# Substitutions in a nanobody against a Pedobacter DUF1735 protein

The target was a DUF1735 domain-containing protein from Pedobacter.

Target sequence: MRLLQLKKNLFTKIAFMFLVAALTSSCSKDKNNVDDPRAGYPKTVTIEYKVTALSAGLTKLDIRYTNETGADTDLTDQALPFTKTVRKSVAYAESAVVSINSMLPGSAKLEIYVDGKPVASSSPSSQQYLSGIAQYAFH

Starting nanobody (both chains are numbered sequentially): QVQLAESGGGLVQPGGSLRLSCSASGGISGILRMGWYRQAPGKQRELVASIAFDGSGNTNYADSVKGRFTISRDNVEKRVYLEMNNLKPEDTAVYYCNAYDRFNNYWGQGTQVTVSS

Here is the predicted structure of the unmutated complex.
């Protein structure tokens, strides 16, 4: 509720700042420097998913990841550390997702790399049933 | 929403056998794994056995039940079974069916197993 009201007020202030900047920029290089976010898509990338244990005794997990076709691949009882590389063509706003599940407690780190650069991570922890997700939307 | 119903608990003598059944219904296509937990009075709930609901059918067992208990599944009926042989008084507990999909864990209401002379 209050966070949504703060976002609304922030949008109003941002709109005012852009209006003022537009009025004061005779050469308008701020306007002319905005890149098209869809530029370069679709493109072929290398996506790497990594899952590593952060707690003692966590040796395997159930893992789901976005595969080469854009569908999910489900893996059970996968030994950690887990690494999977996928090379595919991606559209603007397409998502890459990795998730984990377990019937046991523990902590793990999930990472997504695109062309060698880290783009998403999470470090879920549970005292009962470890689960977690990391995802990245291409932009 | 997935719903789980257990059956097959009861009273049995040491060395006896029981077979627990758990049926899943509602929204079950995304279930990745099903299994059994148990909780004895004054104890923490513990995993007993689990089985993957993919092509592998991989199973896991607590050390205390290996060689005595067998978990199995029926993909057509969306059921999981626990065959409990050579039962001991320490196996006395409420047994809970559990399942998960990518986002949620689901629990049954439990079935009592009592191993006593």
């Amino acid at each position: 509720m209050r966070l949504l009201q703060l976002k609304k007020n922030l949008f109003t202030k941002i709109a005012f700042m852009f209006l003022v900047a537009a009025l004061t920029s005779s050469c308008s290089k701020d306007k002319n420097n905005v890149d098209d976010p869809r530029a370069g898509y679709p493109k072929t990338v290398t996506i790497e998913y990594k899952v590593t244990a952060l707690s003692a005794g966590l040796t395997k997990l159930d893992i789901r990841y976005t595969n080469e076709t854009g569908a999910d691949t489900d893996l059970t009882d996968q030994a950690l550390p887990f690494t999977k590389t996928v090379r595919k063509s991606v559209a603007y706003a397409e998502s890459a997702v990795v998730s984990i599940n377990s019937m046991l407690p523990g902590s793990a780190k999930l990472e997504i790399y695109v062309d060698g650069k880290p783009v998403a991570s999470s470090s879920p922890s549970s005292q009962q049933y470890l689960s977690g997700i990391a995802q990245y939307a291409f932009h | 929403q997935v719903q789980l119903a257990e059956s097959g608990g009861g009273l049995v003598q040491p060395g006896g056998s029981l077979r627990l059944s758990c049926s899943a219904s509602g929204g079950i296509s995304g279930i990745l794994r099903m299994g059994w937990y148990r909780q004895a009075p004054g104890k923490q709930r513990e995993l007993v056995a689990s089985i993957a609901f993919d092509g592998s059918g991989n199973t896991n067992y607590a050390d205390s039940v290996k060689g005595r208990f067998t978990i199995s599944r029926d993909n057509v009926e969306k059921r999981v079974y626990l065959e409990m042989n050579n039962l001991k008084p320490e196996d006395t507990a409420v047994y809970y069916c559990n399942a998960y999909d990518r986002f949620n864990n689901y629990w049954g209401q439990g079935t009592q197993v009592t191993v006593s002379s």

All structures, and all effects of substitutions on binding, were computed rather than measured.

## CDR1 and CDR2 at the target's loops

The first step, G35A in the nanobody's CDR1, gave a predicted loss. G35 had only grazed target M103, and with alanine there the complex could not be modelled reliably. The site may lack room for even a methyl group, or may depend on the backbone freedom of glycine. The starting design remained the parent sequence.

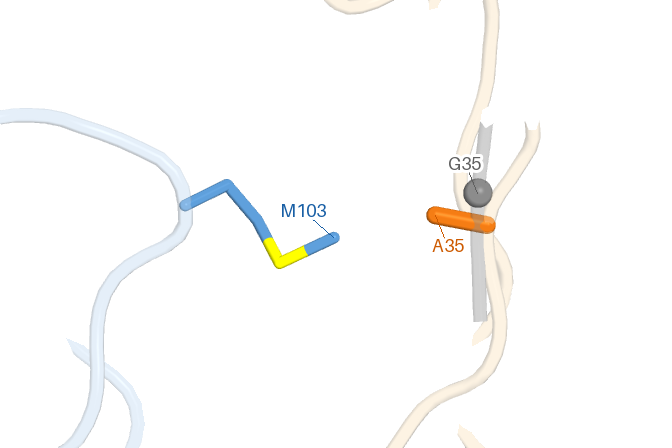
G35A beside target M103, with the old side chain in gray, the new one in orange and the target in blue. Dashes in these pictures mark polar contacts in a single prediction; the text follows the consensus of the predictions, so the two can differ.

N58S in CDR2 was also predicted to be harmful and was dropped. N58 had formed a hydrogen bond to target D77, whereas the serine variant had no dependable binding geometry. Serine can donate a hydrogen bond too, but it was perhaps too short to reach the carboxylate.

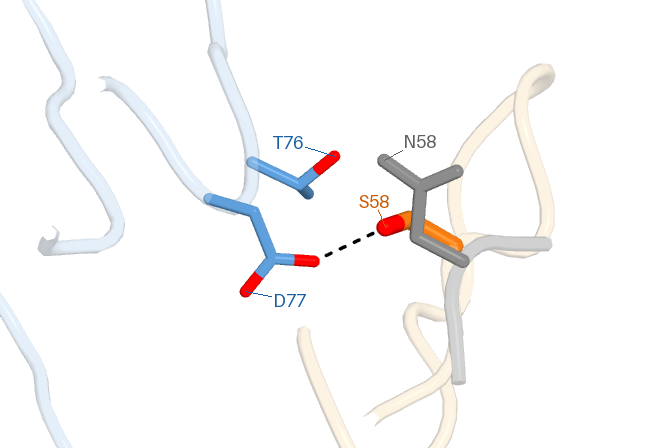
N58S with target T76 and D77.

## CDR3 at the target's strands

Y100P in CDR3 was predicted to be harmless, with about no change either way. The tyrosine had hydrogen-bonded to target D62 and rested against N101, S102 and M103, while proline merely brushed N101. New hydrogen bonds appeared elsewhere: from the backbone of binder G30 to target R64, from the backbone of binder D101 to target N101, and from binder R102 to the backbone of target R64. These may have offset the loss of the ring. With no advantage to the substitution, the parent sequence kept Y100.

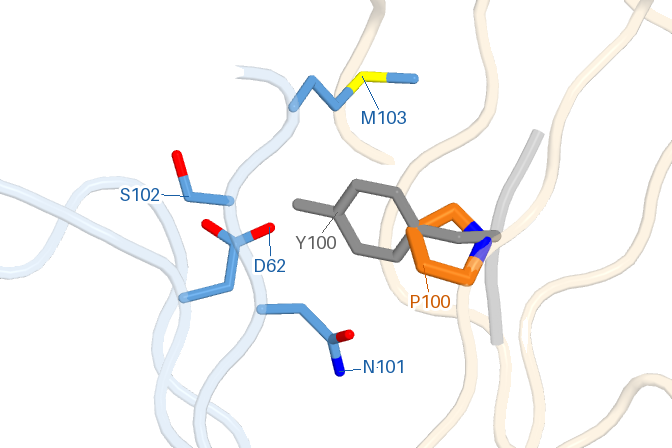
Y100P with target D62, N101, S102 and M103.

R102W, in the same loop, produced a predicted gain. The arginine had made a salt bridge with target D72 and a hydrogen bond to S99, but it also lay against the like-charged R64. Tryptophan spread across target D62, I63, R64, D74, S99, I100 and N101 and formed a hydrogen bond to D74, although binder L32 lost its contact with that aspartate. Broad coverage of the strands and relief from charge repulsion probably outweighed the lost salt bridge. W102 entered the parent sequence.

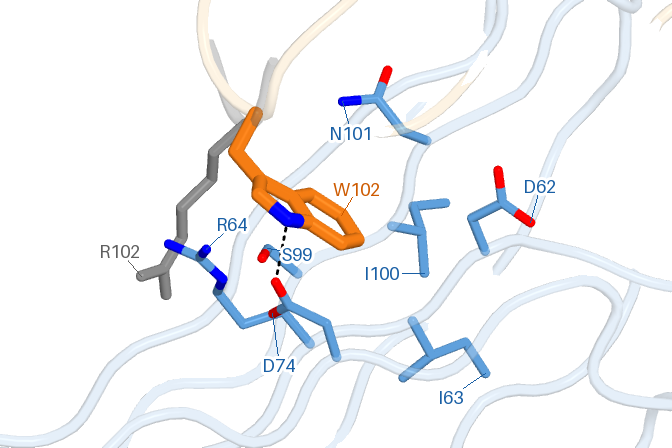
R102W with target D62, I63, R64, D74, S99, I100 and N101.

## CDR2 and CDR1 near target T76 and D77

A52Y in CDR2 caused a large predicted loss and was discarded. The small alanine had sat against target T76, and the tyrosine variant could not be placed on the target with confidence. A bulky ring likely did not fit where the two surfaces approached so closely.

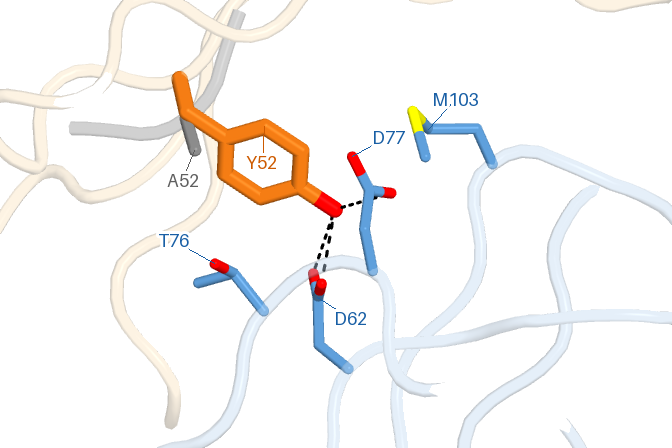
A52Y with target D62, T76, D77 and M103.

For R33M in CDR1, the predicted effect was strongly negative. R33 had formed salt bridges with target D62 and D77 while lying against M103, and no reliable complex emerged without it. Methionine retains a long, flexible chain but carries no charge, which suggests that pairing with these aspartates was the arginine's main contribution. R33 was retained.

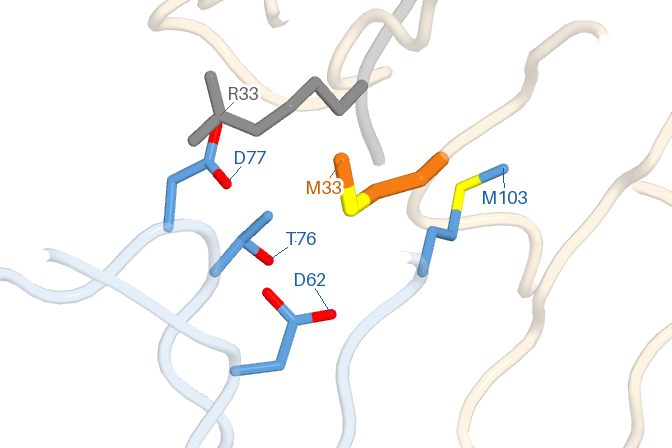
R33M with target D62, T76, D77 and M103.

## CDR3 and CDR1 around target D62 and D74

W102Q was predicted to be very harmful. The tryptophan's broad contact with the strands and its hydrogen bond to target D74 gave way to a complex too uncertain to interpret. Glutamine can donate a hydrogen bond, so the result hinted that the large, flat ring mattered in its own right. The parent sequence was unchanged.

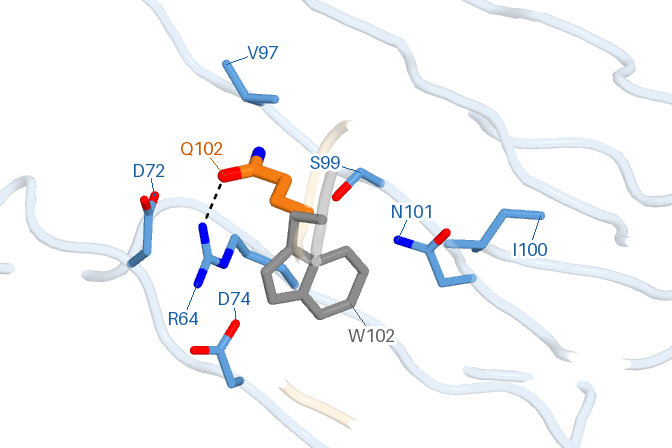
W102Q with target R64, D72, D74, V97, S99, I100 and N101.

The next step, W102N, gave a predicted loss and was not kept. Of the surface that tryptophan had covered, asparagine reached only target R64, through both packing and a hydrogen bond. Binder L32 regained contact with target D74, and binder N60 lost its hydrogen bond to target D77. The reduced coverage plausibly accounted for the loss, but the contacts did not explain why asparagine fared less badly than glutamine.

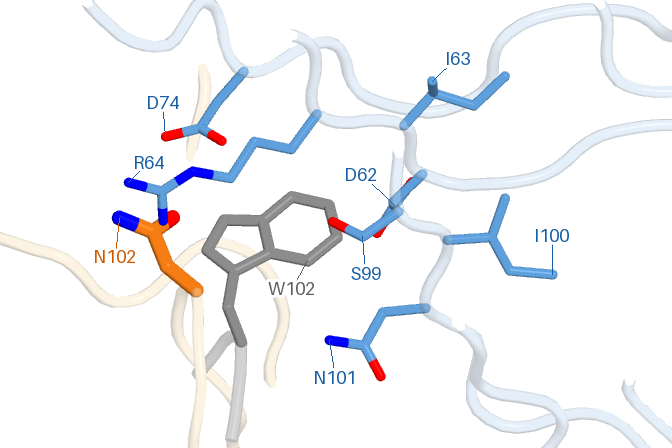
W102N with target D62, I63, R64, D74, S99, I100 and N101.

In CDR1, L32M had a negative predicted effect. In the parent sequence, leucine touched target D62 and T76. Methionine lay against D74 instead, and the hydrogen bond from binder W102 to D74 disappeared. The longer side chain may have intruded on the tryptophan's site, and the substitution was set aside.

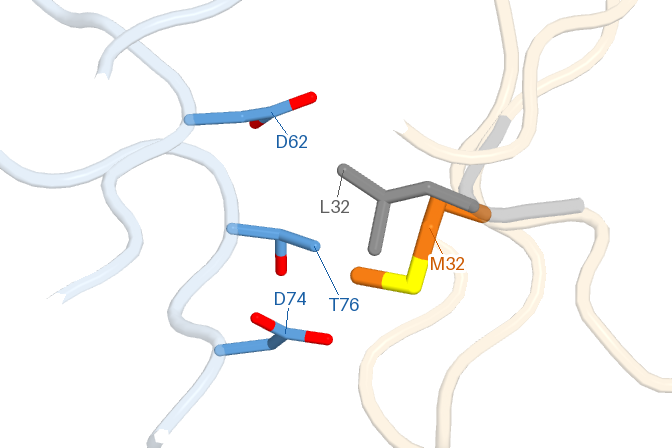
L32M with target D62, D74 and T76.

F103V in CDR3 led to a predicted loss, although neither residue was in sustained contact with the target. The differences appeared at its neighbours: binder Y100 no longer touched target S102, and W102 lost its hydrogen bond to target D74. Phenylalanine may therefore help to hold the loop in a shape that presents these aromatic residues. F103 stayed.

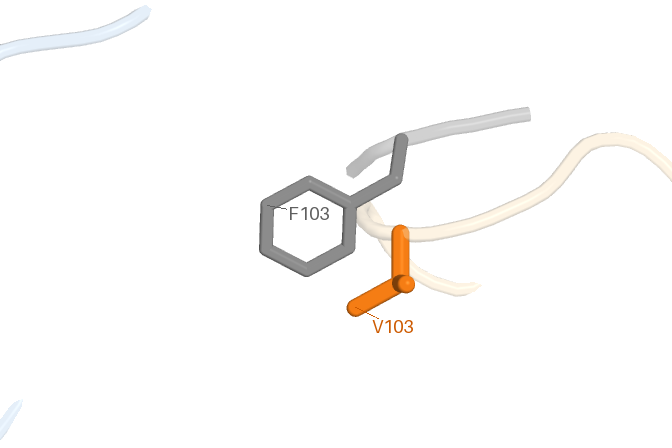
F103V, with no target residue near enough to be drawn.

A large predicted loss followed from Y100N, which was rejected. Tyrosine had supplied a hydrogen bond to target D62 and contact along N101, S102 and M103, and the asparagine variant yielded no trustworthy model of the complex. Proline had been tolerated here, though in an earlier parent sequence that carried R102. One interpretation is that asparagine gave up the ring's contacts without the backbone restraint that may have let proline compensate.

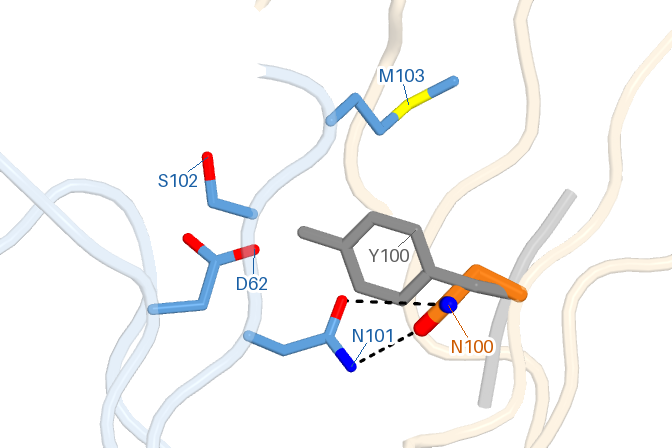
Y100N with target D62, N101, S102 and M103.

W102E had a strongly negative predicted effect. Where tryptophan had covered the strands, the glutamate variant settled into no convincing arrangement. Besides removing the ring, the substitution would put a negative charge near target D62 and D74, which could outweigh any attraction to R64. The parent sequence kept W102.

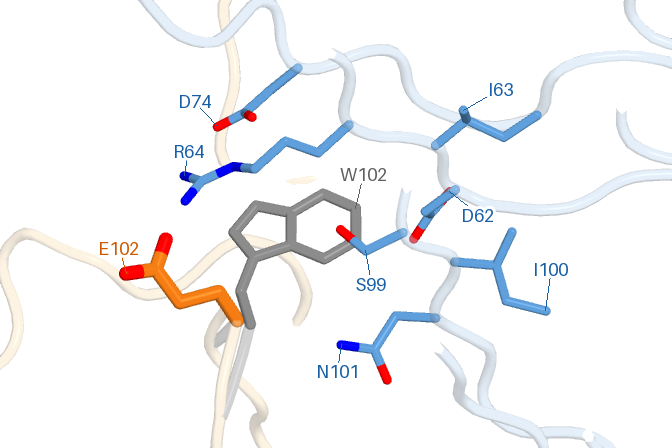
W102E laid onto the earlier design's pose, with target D62, I63, R64, D74, S99, I100 and N101.

L32V in CDR1 was predicted to be helpful and was carried forward. Leucine had contacted target D62 and T76, and valine kept only D62, so the contacts alone did not explain the gain. Together with the methionine result, the outcome suggested that a compact side chain suits this position near W102.

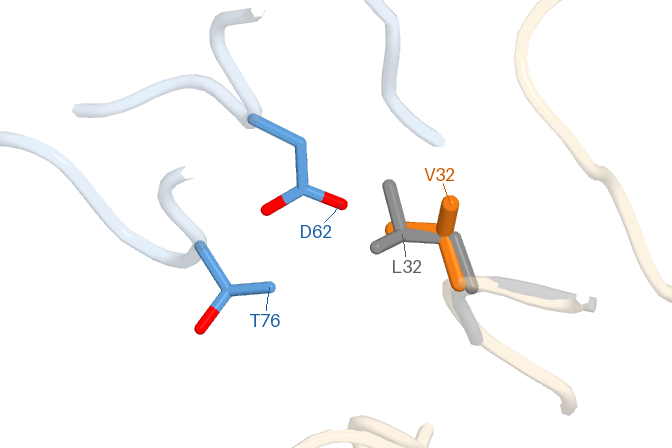
L32V with target D62 and T76.

## CDR3 around target N101

N105R in CDR3 brought a predicted gain. Asparagine had simply rested against target Y129. Arginine preserved that contact and added hydrogen bonds to target N101 and the backbone of S102. No salt bridge appeared, so the benefit probably came from the longer reach and the hydrogen-bond donors of arginine. R105 joined the parent sequence.

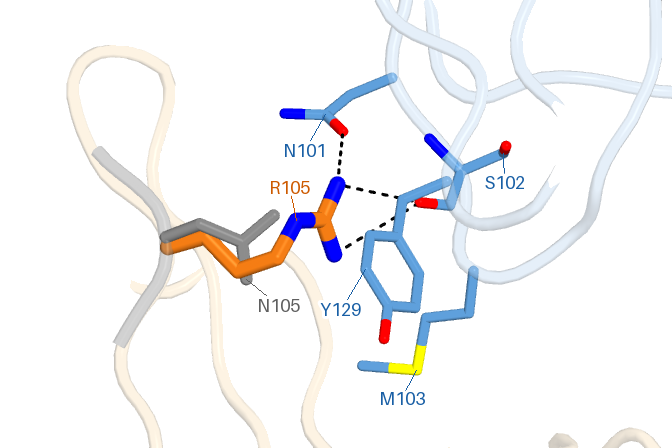
N105R with target N101, S102, M103 and Y129.

W102E, now made with V32 and R105 present, again gave a large predicted loss and was discarded. Tryptophan had still covered the same strand residues and hydrogen-bonded to target D74, while the glutamate variant could not be positioned reliably. The gains elsewhere apparently could not make up for exchanging the ring for an acid at this site.

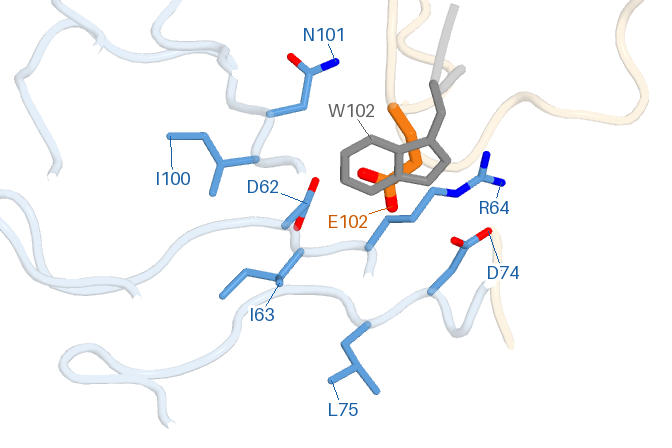
W102E laid onto the earlier design's pose, with target D62, I63, R64, D74, L75, I100 and N101.

## The whole interface

The best design combined L32V, R102W and N105R. It showed a large predicted gain over the starting nanobody, and its interface was modelled with confidence.

Final sequence: QVQLAESGGGLVQPGGSLRLSCSASGGISGIVRMGWYRQAPGKQRELVASIAFDGSGNTNYADSVKGRFTISRDNVEKRVYLEMNNLKPEDTAVYYCNAYDWFNRYWGQGTQVTVSS

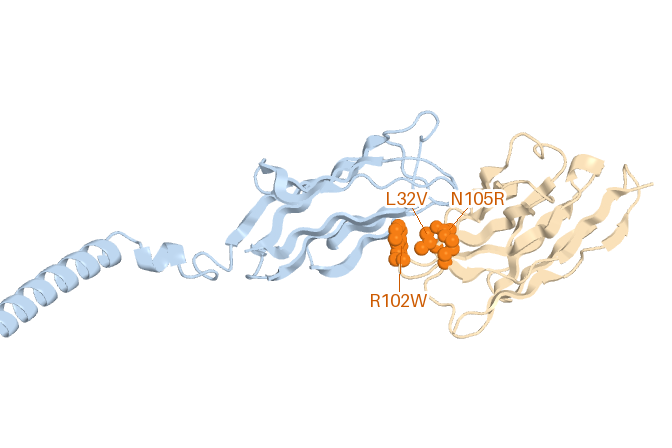
The final complex, with the target in pale blue, the nanobody in pale orange and the side chains that differ from the start as orange spheres.

Against this target, the predictions favored a broad aromatic side chain at binder position 102, where tryptophan covered the strands around target R64 and hydrogen-bonded to D74. They also favored arginine at position 33, paired with target D62 and D77, and arginine at position 105, reaching target N101 and the backbone of S102. Tyrosine at position 100 linked target D62 with the stretch from N101 to M103, although proline was tolerated in the starting background. Compact residues were preferred at other sites: valine at 32, glycine at 35 and alanine at 52.

Binder Y37, L47, N98 and W107 covered the target patch formed by M103, L104 and Y129, while binder D54 and N60 hydrogen-bonded to target T76 and K60, respectively. These positions were not varied, so their preferences remained untested.

The predictions argued against an amide or acidic side chain at position 102, asparagine at 100, removal of the charge at 33, a longer chain at 32, and added bulk at 35 or 52. They also argued against trimming N58 to serine or F103 to valine, even though neither residue was among the steady contacts of the final complex.